Side-chain substitutions in a nanobody against Immunity protein 50

The target was Immunity protein 50 from Pseudomonas, possibly a single domain of it.

Target sequence: MKYWNELDGSTLLNKIFSKPIKIGKIALFSLRIENDQPSINLGFDIPEFPDILPEKWKNKGYNTCRIGITCNEISNLKIHNLPTHEIFALEIKNENTHFKLEAKSKSAIMTFSAKFVSLNGPSVYINGPDDYYF

Starting nanobody: QVQLVESGGGLVQAGGSLRLSCAASGSTDDIKQMGWYRQAPGKQRELVAAILNSGVMNYGDFVKGRFTISRGNAKNTVYLQMNSLSVEDTAVYYCAAREFYSPRRNRVYWGQGTQVTVSS

The two are predicted to dock like this:
């Protein structure tokens, strides 16, 4: 799987980006595991920013885009480290009957299988309107 | 691991124009936006203009269409065209680059600053 645009739930993503955006680097800020469902939810920023802005997003100073994925019927979860300041490289492989996910950073790796994967968002926000950020 | 070099500042008469340049070098692959801040003596540093990798541009409210940010042929260079300058625009102008790093801890690189002085 090469593009975020290939996931279920990508309707808004397709409207606000003029080109497909590749699955790759994520700045992970949320990992939620519901062991009894079982499910994993990832929330993260991506380096890309929409170039076809909805009118309500124009002239608001937004500079950062976040998305997420909901992974259902997960299995074989393995986590080695979970740093808060490292970028992960995410890969999603379509294995016909399920997906294999790998998130890898300099010091960490997370792997699992999921039967269903869907995209959450996108949304935009302002990161750094003060002296230390822009 | 990113270095920013500014140029183009100086002394100009009110109503005049200046063009600032900023070149980024080093490990620039993860830079997602570049832009300009300014700081006058005794005042807080404030956003002038920013340009994102997508081409989306953000301006400070005080700009009011007088300044234009643009990107050079290599995306590691940005320009600030400043027109209709007034004494209130006198400040040190800093180039800044924001790295894709973490939602809670941005990594922002700053240039050394270039003085812009507008005389009446």
């Amino acid at each position: 799987m090469k593009y975020w645009n290939e996931l279920d739930g990508s309707t808004l993503l397709n409207k606000i980006f003029s080109k497909p955006i590749k699955i790759g680097k994520i700045a992970l800020f949320s990992l939620r595991i519901e062991n009894d469902q079982p499910s994993i939810n990832l929330g993260f920023d991506i380096p890309e920013f929409p170039d076809i802005l909805p009118e309500k997003w124009k002239n608001k100073g937004y500079n950062t885009c976040r998305i997420g994925i909901t992974c259902n019927e997960i299995s074989n979860l393995k986590i080695h480290n979970l740093p808060t300041h490292e970028i992960f490289a995410l890969e999603i492989k379509n294995e016909n009957t399920h997906f294999k996910l790998e998130a890898k950073s300099k010091s960490a790796i997370m792997t699992f299988s999921a039967k269903f994967v869907s995209l959450n968002g996108p949304s935009v926000y302002i990161n750094g309107p003060d002296d230390y950020y822009f | 691991q990113v270095q920013l070099v500014e140029s183009g500042g100086g002394l100009v008469q009110a109503g005049g124009s200046l063009r600032l340049s900023c070149a980024a070098s080093g490990s620039t692959d993860d830079i997602k936006q570049m832009g300009w801040y300014r700081q006058a003596p005794g005042k807080q540093r404030e956003l002038v203009a920013a340009i994102l990798n997508s081409g989306v541009m953000n301006y400070g409210d005080f700009v009011k269409g007088r300044f234009t940010i643009s990107r050079g042929n290599a995306k590691n260079t940005v320009y600030l065209q400043m027109n209709s300058l007034s004494v209130e625009d006198t400040a040190v102008y800093y180039c800044a680059a924001r790295e894709f790093y973490s939602p809670r801890r941005n990594r922002v690189y700053w240039g050394q600053g270039t003085q812009v002085t507008v005389s009446s």

The site spanned strands and loops of the target. The nanobody's CDR3 set F100 against target K25, I26, A27, D45, I46, P47 and I87, while CDR2 gathered L52, S54 and V56 around target F49. In CDR1, D30 formed a salt bridge with target K25, and several binder residues surrounded the target's terminal F134.

All structures and outcomes were computed predictions, and nothing was measured in a laboratory. Each candidate was made from the parent, the best design up to that point, and compared with it.

1. The candidate with F100W and P103R ranked far worse than the parent. F100 had filled the patch around target I26 and P47, and P103 had rested on target A27, F29 and D45. Both replacements were larger and may have crowded CDR3, but no reliable complex was predicted, so neither could be singled out.

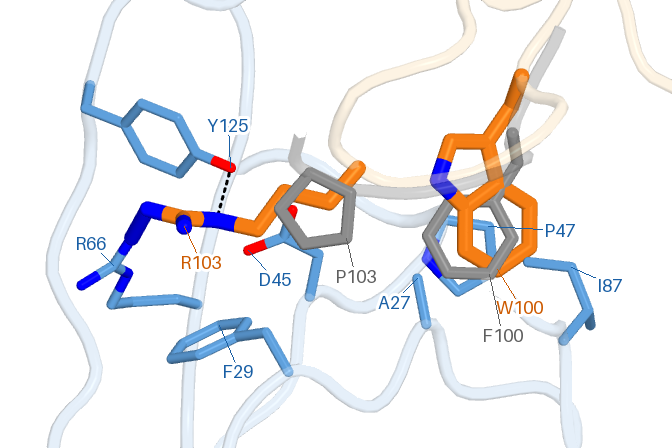
F100W and P103R near target A27, F29, D45 and P47, with old side chains in gray, new ones in orange and target residues in blue. Throughout, dashed lines are the polar contacts of just the one model drawn; the text counts only contacts that most of the models share.

2. Pairing F100D with Y101W gave a far worse ranking. The nanobody could no longer be placed with confidence. Y101 had only grazed target A27, H85 and I87, so the likelier cause was exchanging the well-packed F100 ring for a short, charged side chain that is costly to bury.

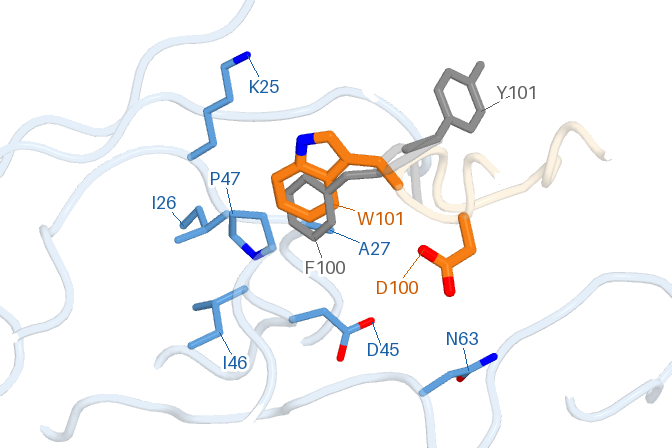
F100D and Y101W beside target K25, I26, A27, D45 and P47.

3. With P103A and V108Y, the candidate ranked better and became the parent. A103 still lay against target A27 and F29 but left D45. Whereas V108 had touched target F134, Y108 hydrogen-bonded to the backbone of target N127 and covered G128 and P129. Binder Y37 and W110 also reached target P129. Aromatic rings pack well against proline, which may explain the gain, although neither substitution was tested alone.

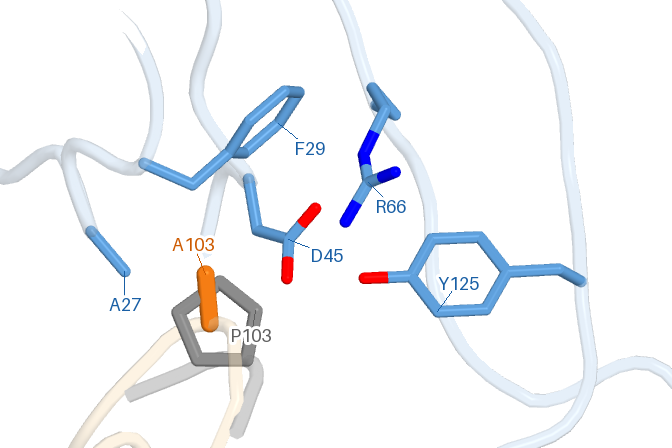
P103A with target A27, F29 and D45.

4. L52P and Y108I together ranked far worse. The predicted placement was uncertain. L52 had lain against target F49 and N63, and proline could have distorted CDR2 there. Isoleucine, for its part, could not supply the side-chain hydrogen bond that tyrosine can offer target N127.

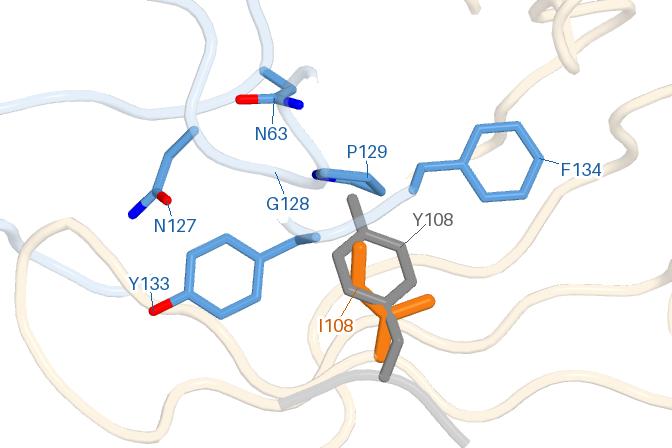
Y108I near target N127, G128 and P129.

5. The combination of S102Y and R104V ranked worse. Y102 packed against target H85 and E86 but lacked serine's hydrogen bond to H85. R104 had brushed target F29, whereas V104 found no stable partner. Binder K32 gained contact with target P47, yet the added packing apparently did not offset the losses.

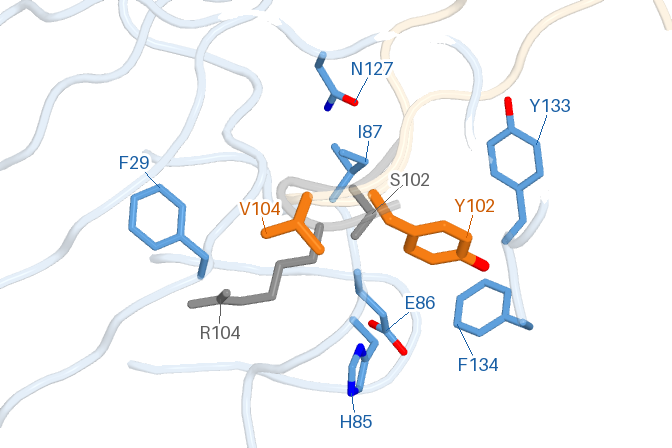
S102Y and R104V with target F29, H85 and E86.

6. Introducing R98H and N106E left the ranking about level, and the parent was kept. H98 gave up arginine's hydrogen bonds to target N63 and T64 and leaned on N127. E106 added a hydrogen bond to target N127 but brought negative charge near target D45, while binder K32 gained a hydrogen bond to target T64. Gains and losses may have cancelled.

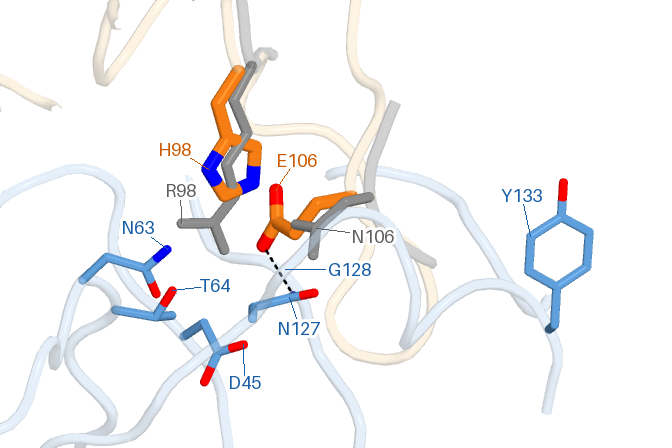
R98H and N106E among target D45, N63, T64 and N127.

7. S54T with F100T ranked far worse. No dependable complex emerged. S54 had sat against target F49, where threonine's extra methyl might have fitted poorly. At position 100, threonine was probably too small to span the surface that phenylalanine had covered.

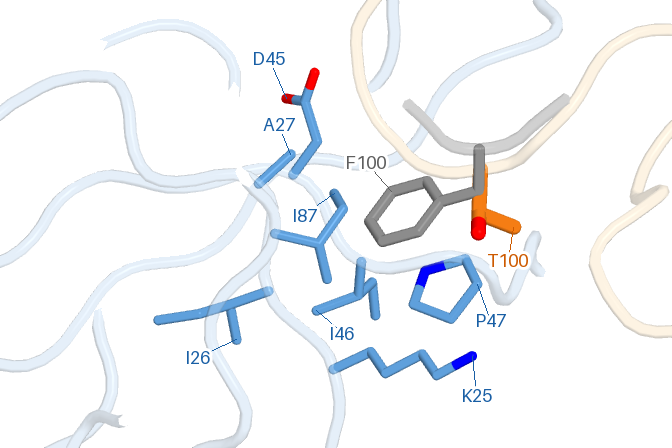
F100T laid onto the parent's pose, near target I26, A27, P47 and I87.

8. The candidate carrying S102R and N106D ranked better, and both substitutions were carried forward. R102 stayed against target H85, though without serine's hydrogen bond in this model. D106 kept the packing on target N127 and added a hydrogen bond to it. Unlike the longer glutamate tried earlier, aspartate showed no close approach to target D45, which may have helped, but its contribution was not separated from that of R102.

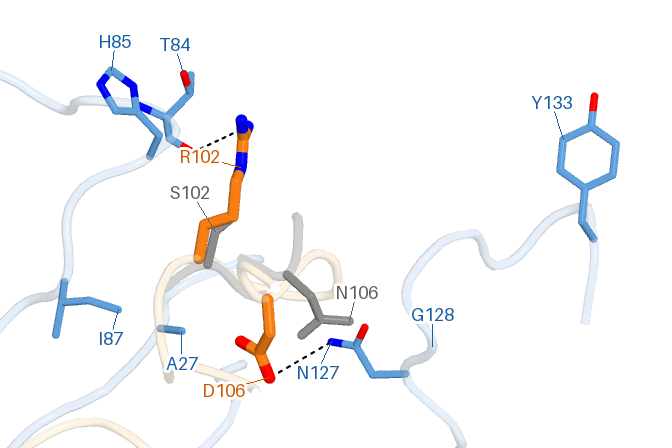
S102R and N106D with target H85, I87 and N127.

9. S54F and R104K produced a far worse candidate. Its position on the target was unresolved. A bulky ring may not have fitted where S54 met target F49. R104 had by now packed on target F29 and made backbone hydrogen bonds with D45 and Y125, while lying near the positive target R66. Lysine would have retained that charge mismatch.

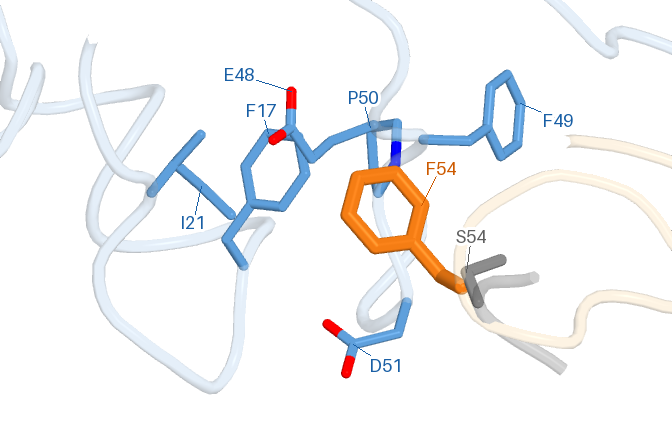
S54F laid onto the parent's pose, beside target E48, F49 and P50.

10. With N58R and Y108H, the ranking was far worse. The prediction gave no trustworthy arrangement. N58 had fitted against target G61 and hydrogen-bonded to the backbone of Y62, a close approach that may not suit a long arginine. Histidine may also have lacked tyrosine's reach along target N127 to P129.

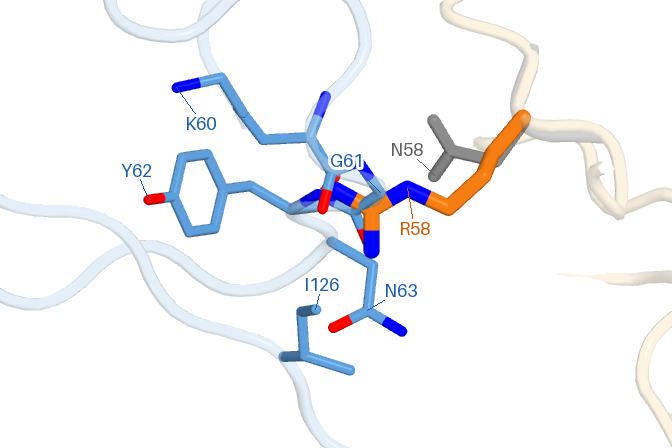
N58R laid onto the parent's pose, near target G61, Y62 and N63.

11. L52M combined with D106N ranked far worse. The parent's contacts from L52 to target F49 and N63, and from D106 to target N127, gave way to an uncertain placement. Earlier parents had tolerated N106, which cast suspicion on methionine, but the contacts did not explain so large a drop from such mild changes.

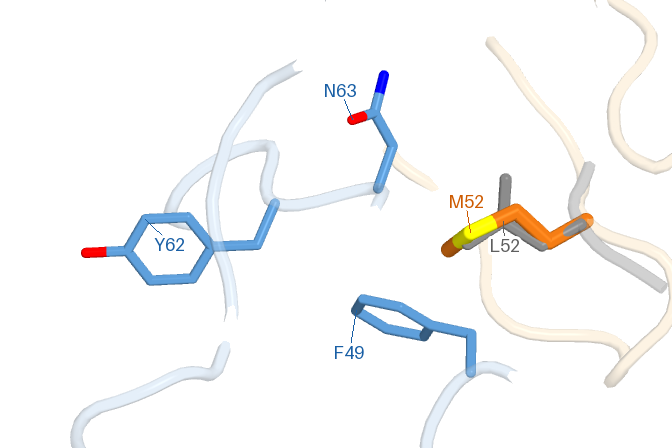
L52M with target F49, Y62 and N63.

12. The pair K32L and R98S ranked far worse. No clear binding mode was predicted. K32 had only skimmed target I46, P47 and T64, whereas R98 had hydrogen-bonded to target N63 and T64. Candidate 6 had lost those bonds without falling, so serine's small size or the simultaneous loss of K32, which had bonded to target T64 there, may have mattered.

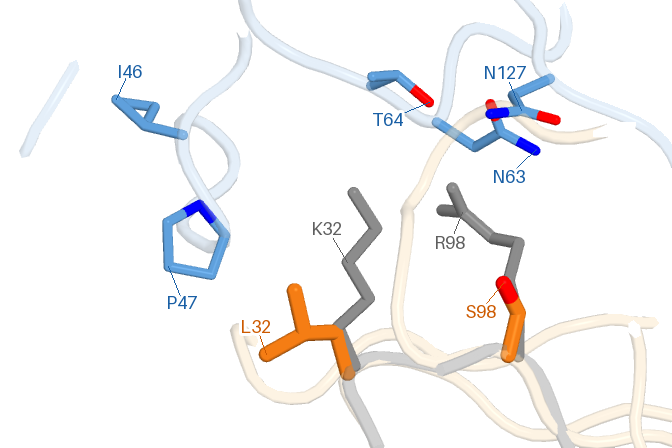
K32L and R98S laid onto the parent's pose, near target P47, N63 and T64.

13. Combining F100W with Y101G made the ranking worse. W100 reached the same target residues as phenylalanine, and G101, like tyrosine, made only glancing contact with target H85 and I87. The contacts therefore left the decline unexplained. A poorer fit of the larger ring or a more flexible loop could each have contributed.

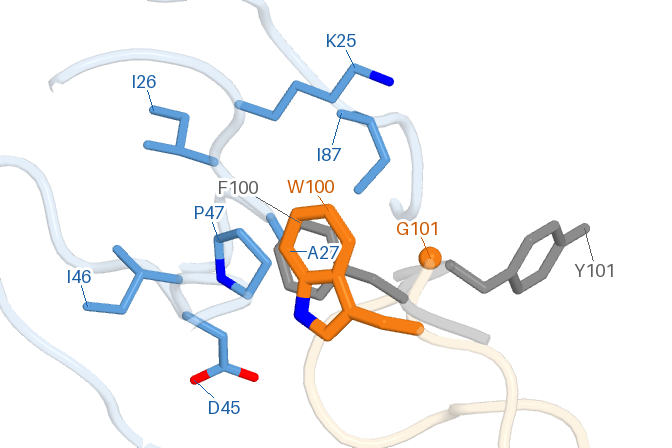
F100W and Y101G beside target I26, A27, P47 and I87.

14. K32V and R104E ranked better, giving a new parent. V32 packed on target P47, which lysine had only brushed. E104 formed a salt bridge with target R66, replacing like charges with opposite ones, and packed on target Y125 while keeping the backbone hydrogen bond to it. Binder R45 reached target F134, and D106 and Y108 gained contacts with target N127, although A103 left target A27. The charge reversal offered a plausible explanation, but V32 may have shared the credit.

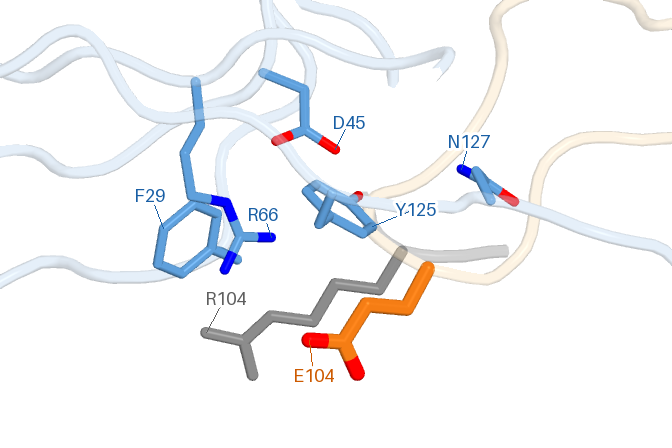
R104E with target F29, D45, R66 and Y125.

15. The candidate with S54N and F100L ranked far worse. N54 traded packing on target F49 for a hydrogen bond to its backbone. L100 held target P47 and I87 but lost K25, I26, A27, D45 and I46, suggesting that hydrophobicity alone could not replace the ring. Packing also disappeared between binder V56 and target L53, and between binder Y108 and target N127.

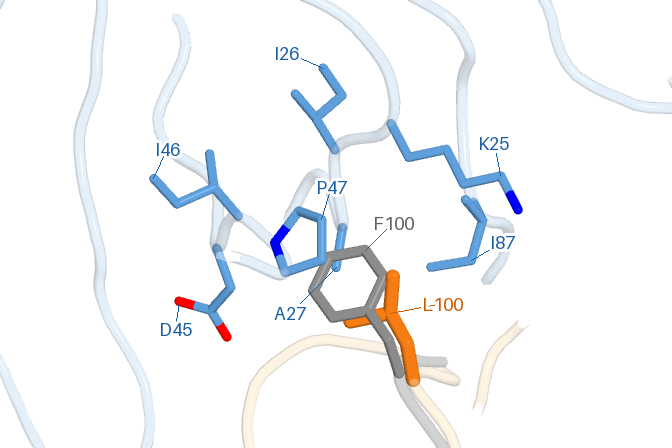
F100L among target K25, I26, A27, D45, I46, P47 and I87.

16. E104G together with Y108L ranked far worse. Neither new residue engaged the target consistently, so the salt bridge to target R66 and the contacts along target N127 to P129 were gone. Binder Y37 and R45 lost target P129 and F134, respectively, and N58 lost its hydrogen bond to target Y62, suggesting that the disruption spread beyond CDR3.

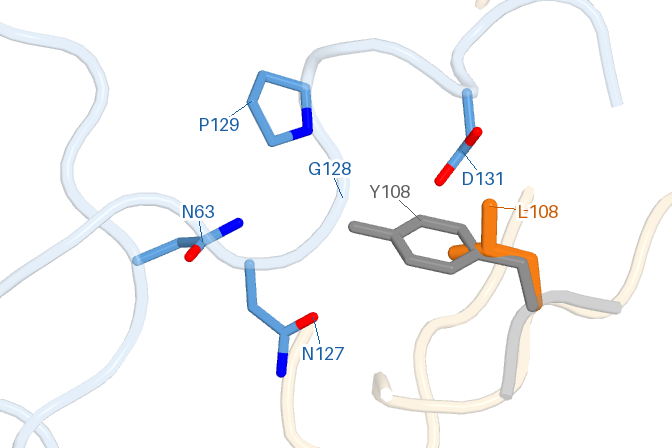
Y108L near target N127, G128 and P129.

17. Q33H and E104Y led to a far worse ranking. The nanobody shifted on the target, and Y104 lay against target H85 instead of R66 and Y125. Q33 had hydrogen-bonded to target N63, and H33 bonded to that residue's backbone and touched target F134. Binder Y37 moved from target P129 to Y133 and F134, binder L47 also met F134, and N58 left target G61. These new contacts apparently could not replace the old arrangement.

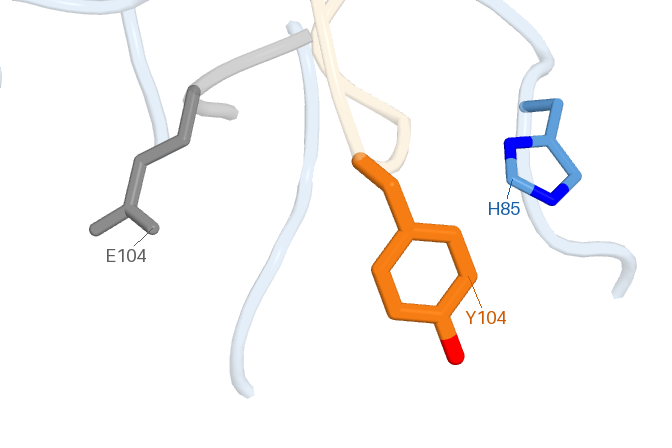
E104Y and target H85, with the parent laid onto the new pose.

18. With E104R and Y108I, the candidate ranked far worse. R104 kept the packing and backbone hydrogen bond with target Y125 but lost the salt bridge to R66. I108 made no lasting contact where tyrosine had covered target N127 to P129, and binder R45 and W110 lost target F134 and P129, respectively. Either substitution, or both, could have caused the fall.

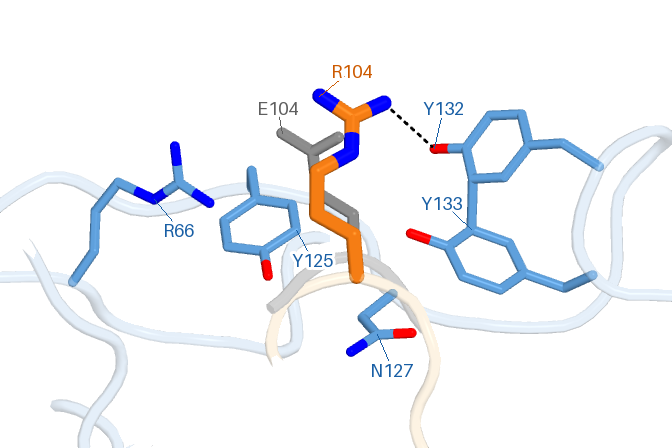
E104R with target R66, Y125 and N127.

Candidate 14 was the best design overall. It carried K32V, S102R, P103A, R104E, N106D and V108Y, ranked far better than the starting nanobody, and had a confidently predicted interface.

Final sequence: QVQLVESGGGLVQAGGSLRLSCAASGSTDDIVQMGWYRQAPGKQRELVAAILNSGVMNYGDFVKGRFTISRGNAKNTVYLQMNSLSVEDTAVYYCAAREFYRAERDRYYWGQGTQVTVSS

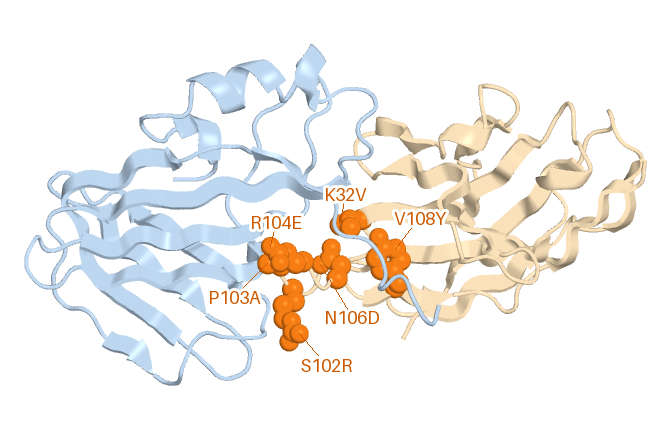
The final complex, with the target in pale blue, the binder in pale orange and side chains that differ from the start as orange spheres.

Against this target, the predictions favored an interface carried largely by CDR3: phenylalanine at 100 across the patch around target I26 and P47, glutamate at 104 opposite target R66, and tyrosine at 108 along target N127 to P129. Supporting these were a small A103 on target F29, a short, acidic D106 at target N127, R102 on target H85 and, from CDR1, a compact, hydrophobic V32 on target P47. The predictions also favored keeping L52 and a small S54 against target F49, N58 at the backbone of target Y62, and a hydrogen-bond donor such as R98 near target N63 and T64.

They argued against replacing F100, even with tryptophan or leucine, against exchanging Y108 for an aliphatic residue or histidine, against giving up the negative charge at 104, and against the changes tried in CDR2. Because substitutions always came in pairs, each of these single-position preferences remained an inference.